# Designing a nanobody against a HigA family antidote protein

The target was a bacterial addiction module antidote protein of the HigA family.

Target sequence: MAPVSHPGRLLKRELAARKLSANRLALDIGVPSGRITDILNGRRSITADTAVRLGRYFGNAPQFWLDLQSQYDIAVIERDKGAEIDRQVRPADAA

Starting nanobody, numbered sequentially along the chain: EVQLVESGGGLVQAGGSLRLSCVASGIIISSHVMAWYRQPPGNERDWVATILPKGPHAADSVKGRFTVSRDNAKNTLYLQMNSLEPEDTATYYCWDVNNDIWGQGTLVTVSS

Folding the sequences together gives this model.
């Protein structure tokens, strides 16, 4: 079973590479520091608002951060509930 | 043991191309978030590109010139670098974000 990667891990690496604190990032993108620390610790999802702010700051597309979040959310559900969902969901009949 | 091994670095003239490889052993990377970072001499490590199962993303500074891809059959991550500039000189690292494992890096030197 592959480990699941929260977007906060990649954000944590970016901060380390730039020698930025969570508080400095929060100030620089205009959000409360608790939002950033919660994302870094895997307790909070990256929203569109945060994704746009991070994209402007780091020079990447906001969709990058949202894709990371979407991949994480799906992976968690597959890991935790995939078998249950397979039992409960009947695939649609195309014809 | 789990390892990521980069290769393909070297000396190239400005305008040239290189393809970097990162071969994974001990793990399967096909569904992982994988990334390339680079560290220019005397500078901080910078993000270059990331590939998700959904597809690749690249930094604005390399967009259109660098392409990240993977070959799941070979358990290998690639970075195709075109139109190289002296500013691209750096040690390039691959990173398995899921496992938090880095390779040891491969040096790329772009001469003018």
């Amino acid at each position: 079973m592959a480990p699941v990667s929260h977007p906060g891990r990649l954000l944590k690496r970016e901060l380390a590479a730039r020698k930025l604190s969570a508080n400095r990032l929060a100030l620089d993108i205009g959000v409360p520091s608790g939002r950033i620390t919660d994302i870094l610790n895997g307790r909070r999802s990256i929203t569109a608002d945060t994704a746009v702010r991070l994209g402007r700051y780091f020079g990447n597309a906001p969709q990058f951060w949202l894709d990371l979040q979407s991949q994480y959310d799906i992976a968690v559900i597959e890991r935790d509930k995939g078998a249950e969902i397979d039992r409960q969901v009947r695939p649609a009949d195309a014809a | 043991e789990v390892q990521l091994v980069e290769s393909g670095g070297g000396l190239v003239q400005a305008g040239g191309s290189l393809r970097l490889s990162c071969v994974a052993s001990g793990i399967i990377i096909s569904s992982h978030v994988m990334a390339w970072y680079r560290q220019p001499p005397g500078n901080e490590r910078d993000w270059v590109a990331t590939i998700l199962p959904k597809g690749p993303h690249a930094a604005d500074s390399v967009k259109g010139r660098f392409t990240v891809s993977r070959d799941n059959a070979k358990n290998t991550l690639y970075l195709q670098m075109n139109s190289l500039e002296p500013e691209d000189t750096a040690t390039y690292y691959c990173w398995d974000v899921n496992n938090d494992i880095w390779g040891q890096g491969t040096l790329v030197t772009v001469s003018s």

Nothing here was measured experimentally; all structures and binding effects are computational predictions.

1. With S31N/D100N in the binder, affinity was predicted to hold steady. In CDR1, N31 only grazed the target's Q71, as serine had. In CDR3, the neutral N100 settled against the target's R9, which aspartate had just brushed, but this brought no overall gain. The starting sequence remained the working design.

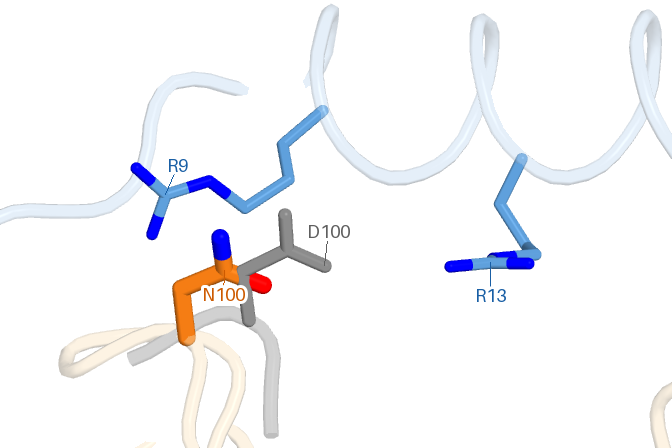
D100N beside the target's R9 and R13, with the old side chain gray, the new one orange and target residues blue. Throughout, dashed lines are the polar contacts of just the one model drawn; some don't hold up in repeat predictions, and the text doesn't count them.

2. The L52Y/H57L/V97E mutant, modelled with the target, seemed a far weaker binder and could not be placed reliably. In CDR2, L52 had rested on the target's D67 and L68, while H57 lay on its F64 and hydrogen-bonded to D67. In CDR3, V97 had touched the target's R9 and L10. Leucine cannot make histidine's hydrogen bond, tyrosine needs more room than leucine, and glutamate brings charge to a greasy contact, so any of the three could have been responsible. We kept the starting design.

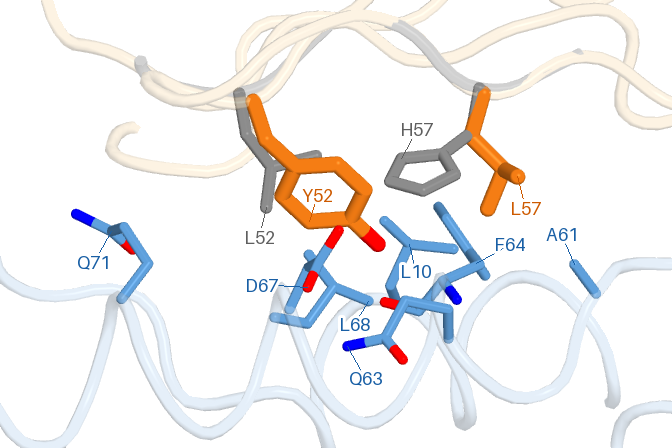
L52Y/H57L laid onto the earlier pose, near the target's F64, D67 and L68.

3. I29F/H32N, compared with the working design, gave equivalent predicted binding. In CDR1, I29 had made no lasting contact, whereas F29 reached the target's A2, which position 32 stopped brushing. The backbone of the binder's S31 also gained a hydrogen bond to the target's Q71, and the binder's H57 met Q63. These additions brought no clear benefit, and the pair was set aside.

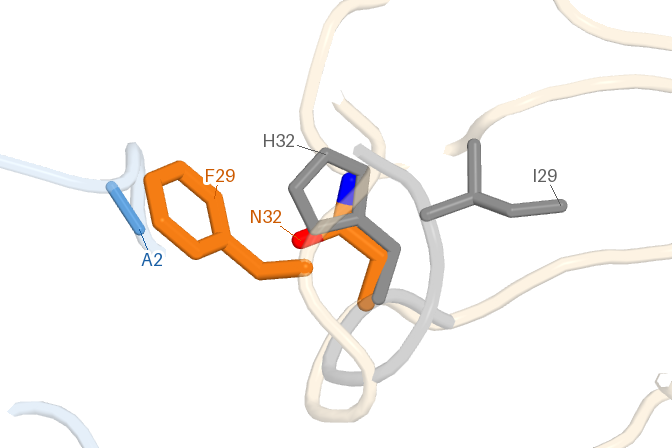
I29F/H32N near the target's A2, with the old binder laid onto the new pose.

4. The P53I/H57Y/N99R mutant was expected to bind more strongly than the working design. In CDR2, I53 kept proline's contact with the target's Q71 and added a backbone hydrogen bond, plausibly because isoleucine has the amide hydrogen that proline lacks. Y57 preserved the hydrogen bond to the target's D67 and spread its larger ring across Q63, F64 and D67. In CDR3, R99 leaned on the target's P3, which asparagine had only skimmed. The credit could not be divided, and all three mutations entered the working design.

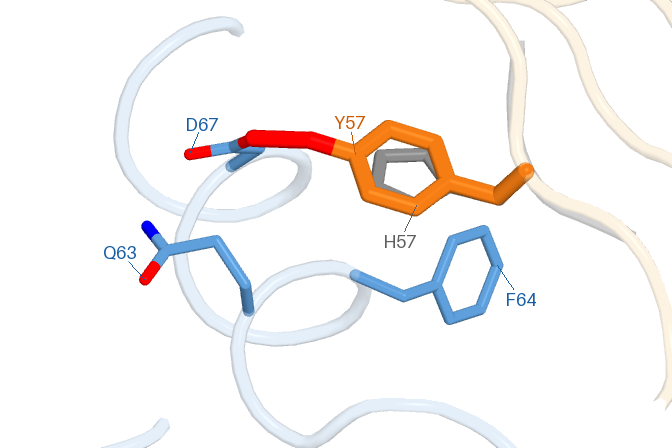
H57Y beside the target's Q63, F64 and D67.

5. Relative to the working design, L52V made the nanobody a poorer binder in the prediction. Leucine had spanned the target's D67 and L68, but valine, shorter by a carbon, reached only L68. Since both are hydrophobic and nothing else was mutated, this CDR2 position probably needed leucine's reach. L52 stayed.

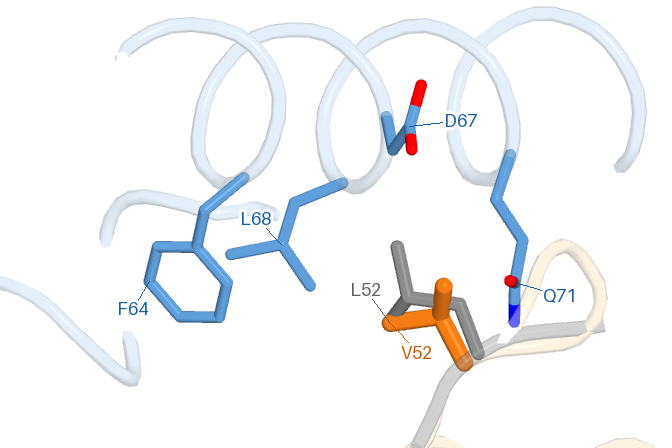
L52V near the target's F64, D67, L68 and Q71.

6. L52V/I53L/Y57N appeared highly detrimental to predicted binding, and no trustworthy complex emerged. L52V had already been costly alone. Here it came with a differently branched side chain facing the target's Q71, and with a small amide replacing the ring that had covered F64 and bonded to D67. Those extra changes probably deepened the loss, and none was kept.

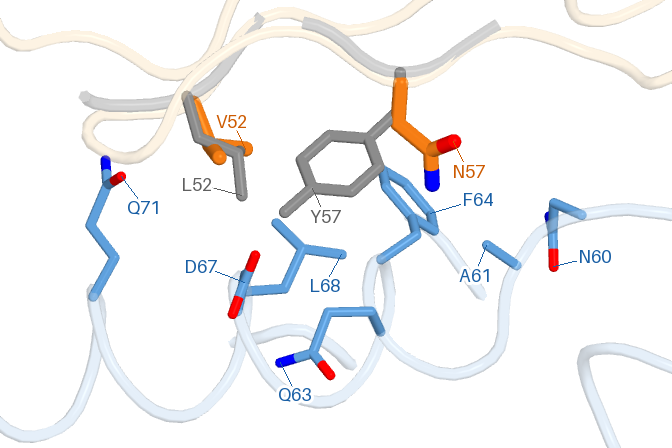
Y57N/L52V laid onto the earlier pose, near the target's F64, D67 and L68.

7. When the binder carried H32I/V33T in CDR1, its computed affinity fell. I32 gave up histidine's faint contacts with the target's A2 and Q71. T33 made a hydrogen bond to Q71 but lost valine's hydrophobic contact with L68. Over in CDR3, W95 and V97 both let go of the target's R9, and V97's backbone hydrogen bond went too. The new polar contact apparently did not pay for these losses, so the working design stood.

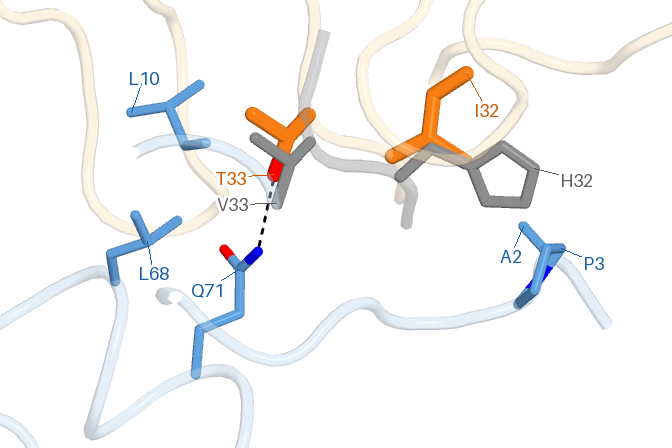
V33T/H32I near the target's A2, L68 and Q71.

8. The Y57R/A59S mutant seemed a much weaker binder when modelled, with no dependable placement on the target. The binder's A59 had made no stable contact, so suspicion fell mainly on position 57. Arginine could in principle pair with the target's D67, but its flexible, charged side chain may have been a poor substitute for a ring lying on F64. Both mutations were dropped.

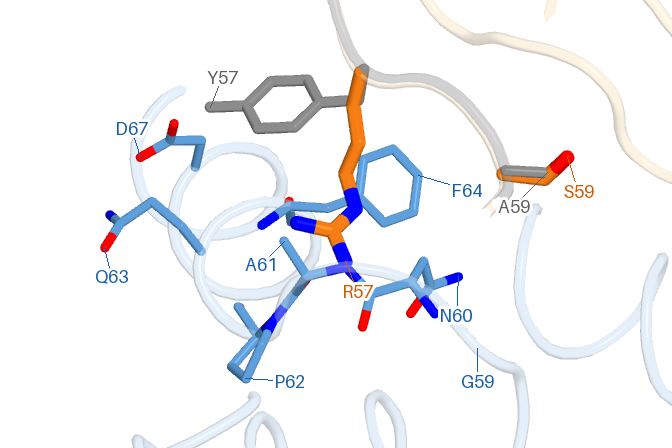
Y57R/A59S laid onto the earlier pose, near the target's N60, Q63, F64 and D67.

9. I53V/D100N left predicted binding equivalent to that of the working design. V53 retained both the side-chain contact and the backbone hydrogen bond with the target's Q71, suggesting that isoleucine's extra carbon mattered little. N100 again moved against the target's R9 without an overall benefit. Neither was adopted.

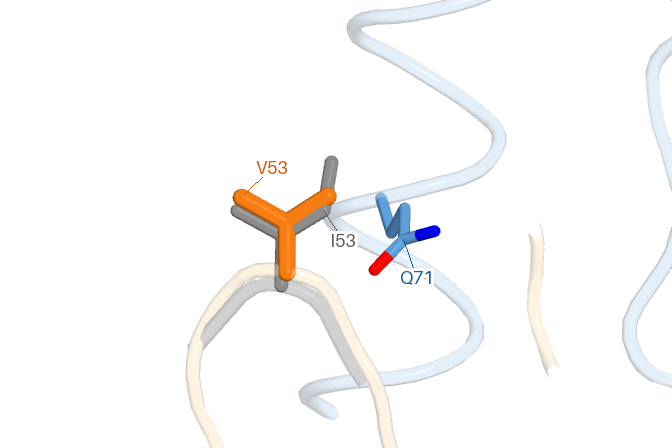
I53V beside the target's Q71.

10. The Y57Q mutant was expected to bind far more weakly than the working design, and its position on the target was uncertain. This time position 57 had changed alone. Glutamine can donate a hydrogen bond, but it lacks the flat ring that tyrosine had laid over the target's Q63, F64 and D67. We inferred that a polar group alone was insufficient here, and kept Y57.

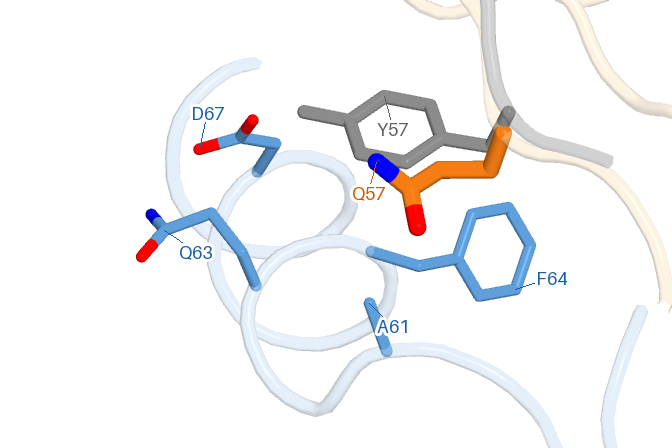
Y57Q laid onto the earlier pose, near the target's Q63, F64 and D67.

11. Relative to the working design, which now held P53I/H57Y/N99R, I29F/H32N made a better predicted binder. Where I29 had found no steady partner, the F29 ring lay along the target's M1, A2 and P3, a largely nonpolar stretch. N32 only brushed P3 and Q71. The binder's L52 also reached the target's F64, and its N98 reached S5. The same pair had made little difference in mutant 3, so its value apparently depended on the surrounding sequence. Both mutations joined the working design.

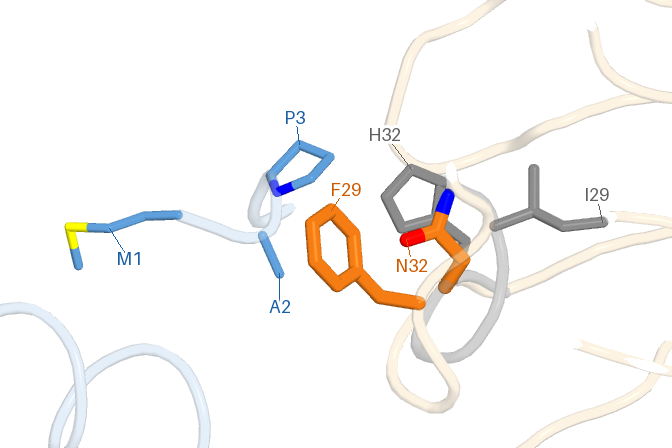
I29F/H32N near the target's M1, A2 and P3, with the old binder laid onto the new pose.

12. F29L/I53R/Y57H appeared very damaging to modelled binding. L29 lost the hold on the target's N-terminus, while R53 preserved the contacts with Q71. H57 still touched F64 and hydrogen-bonded to D67, but no longer packed against the latter. Contacts shifted around CDR2, and in CDR3, V97 left the target's L10 and N98 lost its backbone bond to R9. Removing one aromatic ring and shrinking another was a plausible cause, although arginine could not be cleared. We kept the working design.

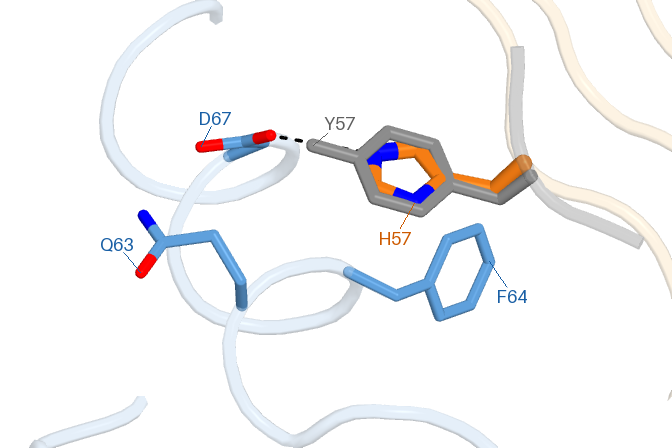
Y57H beside the target's Q63, F64 and D67.

13. With S31L/R99N in the binder, affinity was predicted to drop. The mutated residues explained little, since L31 kept the backbone hydrogen bond to the target's Q71 and N99 still touched P3. The losses lay elsewhere: the binder's F29 parted from A2, L52 from F64, and N98's packing on P3 disappeared. The loops may have shifted subtly. S31 and R99 stayed.

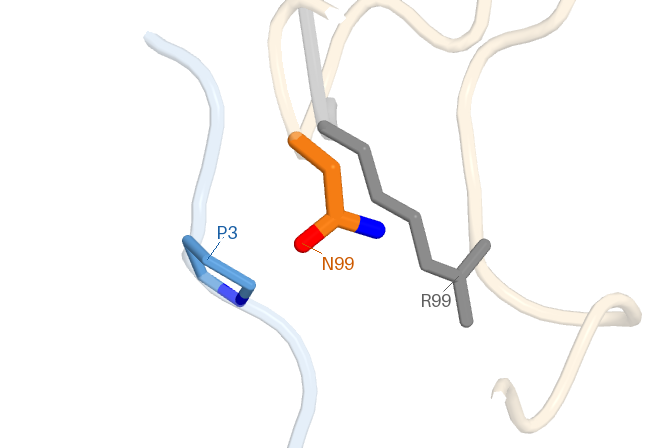
R99N beside the target's P3.

14. The S31D/I53V/Y57W mutant looked a far weaker binder in the model, which found no convincing arrangement for the complex. I53V had been tolerated in mutant 9, making the other two likelier culprits. Tryptophan is aromatic, but it is bulkier than tyrosine and lacks a hydroxyl to offer the target's D67. Aspartate added a charge where the binder's S31 had bonded to Q71 through its backbone. Their effects could not be separated, and nothing was carried forward.

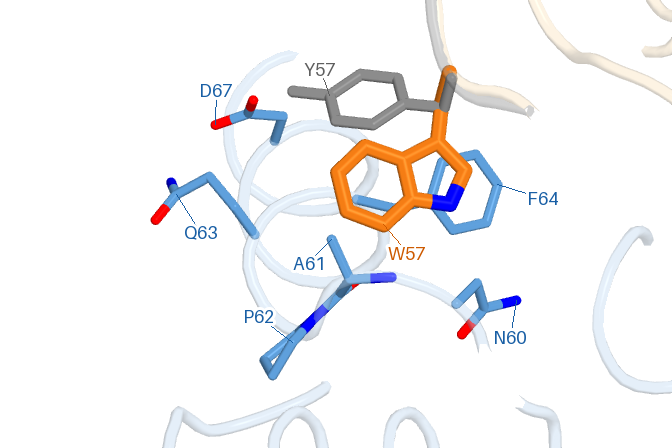
Y57W laid onto the earlier pose, near the target's Q63, F64 and D67.

15. T50V, compared with the working design, produced tighter predicted binding. In CDR2, threonine had touched the target's F64, and valine touched both F64 and L10. Swapping a hydroxyl for a methyl group probably suited this hydrophobic patch while preserving the shape. The framework's W47 also gained contacts with the target's E14 and F64. The improvement came even though the binder's E44 lost a salt bridge to K19 and its D46 drew near the like-charged E14. V50 entered the working design.

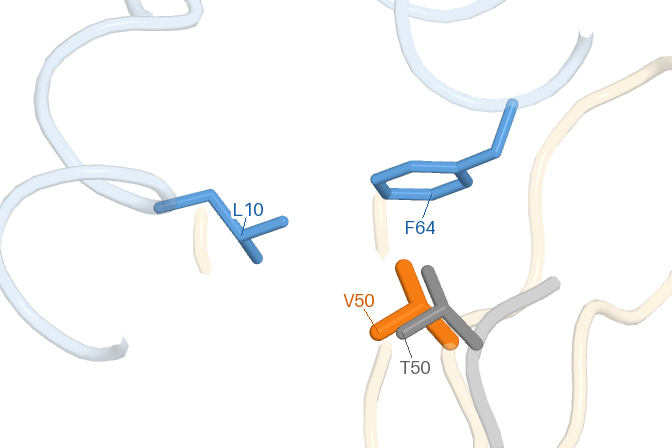
T50V beside the target's L10 and F64.

16. The S31I/D100S mutant was expected to bind much more weakly than the working design, and it could not be positioned with confidence. By now the binder's D100 lay against the target's R9 and formed a salt bridge, which serine cannot do. D100N had been tolerated, but before that bridge appeared. Isoleucine, branched near the backbone, might also have disturbed position 31's hydrogen bond to the target's Q71. Either could have contributed, and neither was kept.

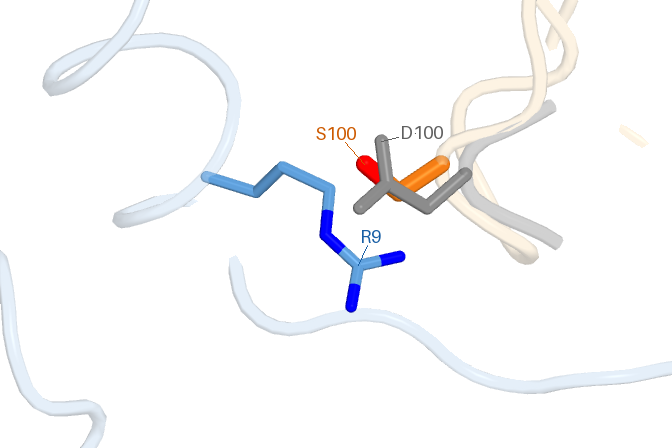
D100S laid onto the earlier pose, near the target's R9.

The best design overall was mutant 15, carrying I29F/H32N/T50V/P53I/H57Y/N99R. It was predicted to bind far better than the start, with moderate confidence in the modelled interface.

Final sequence: EVQLVESGGGLVQAGGSLRLSCVASGIIFSSNVMAWYRQPPGNERDWVAVILIKGPYAADSVKGRFTVSRDNAKNTLYLQMNSLEPEDTATYYCWDVNRDIWGQGTLVTVSS

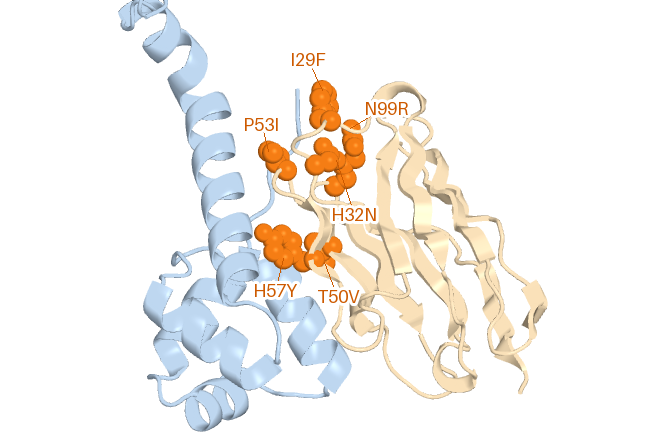
The final complex, with the target pale blue, the binder pale orange and side chains that differ from the start as orange spheres.

So what did this target want? The predictions favored hydrophobic cover for its L10, F64 and L68, supplied by the binder's V33, W47, V50 and L52, with valine preferred over threonine at 50 and leucine over valine at 52. At binder position 57, they favored a ring that could lie on the target's F64 and hydrogen-bond to D67. Tyrosine served in the best design, and only mutants with tyrosine or histidine there gave a credible complex.

Toward the edges, the favored binder had an aromatic F29, introduced with N32, against the target's N-terminus, and R99 against P3. The backbones of its S31 and I53 bonded to the target's Q71, with valine also tolerated at 53. Its W95, V97, N98 and D100 gathered around the target's R9, while Y37 and W102 lay on R13 and Y37 bonded to E14, though most of these were never varied.

The predictions argued most directly against shortening the binder's L52 or replacing its Y57 with a flexible polar side chain such as glutamine. Less certainly, since these came with other mutations, they disfavored threonine at 33, a bulky or acidic residue at 31, and giving up the ring at 29.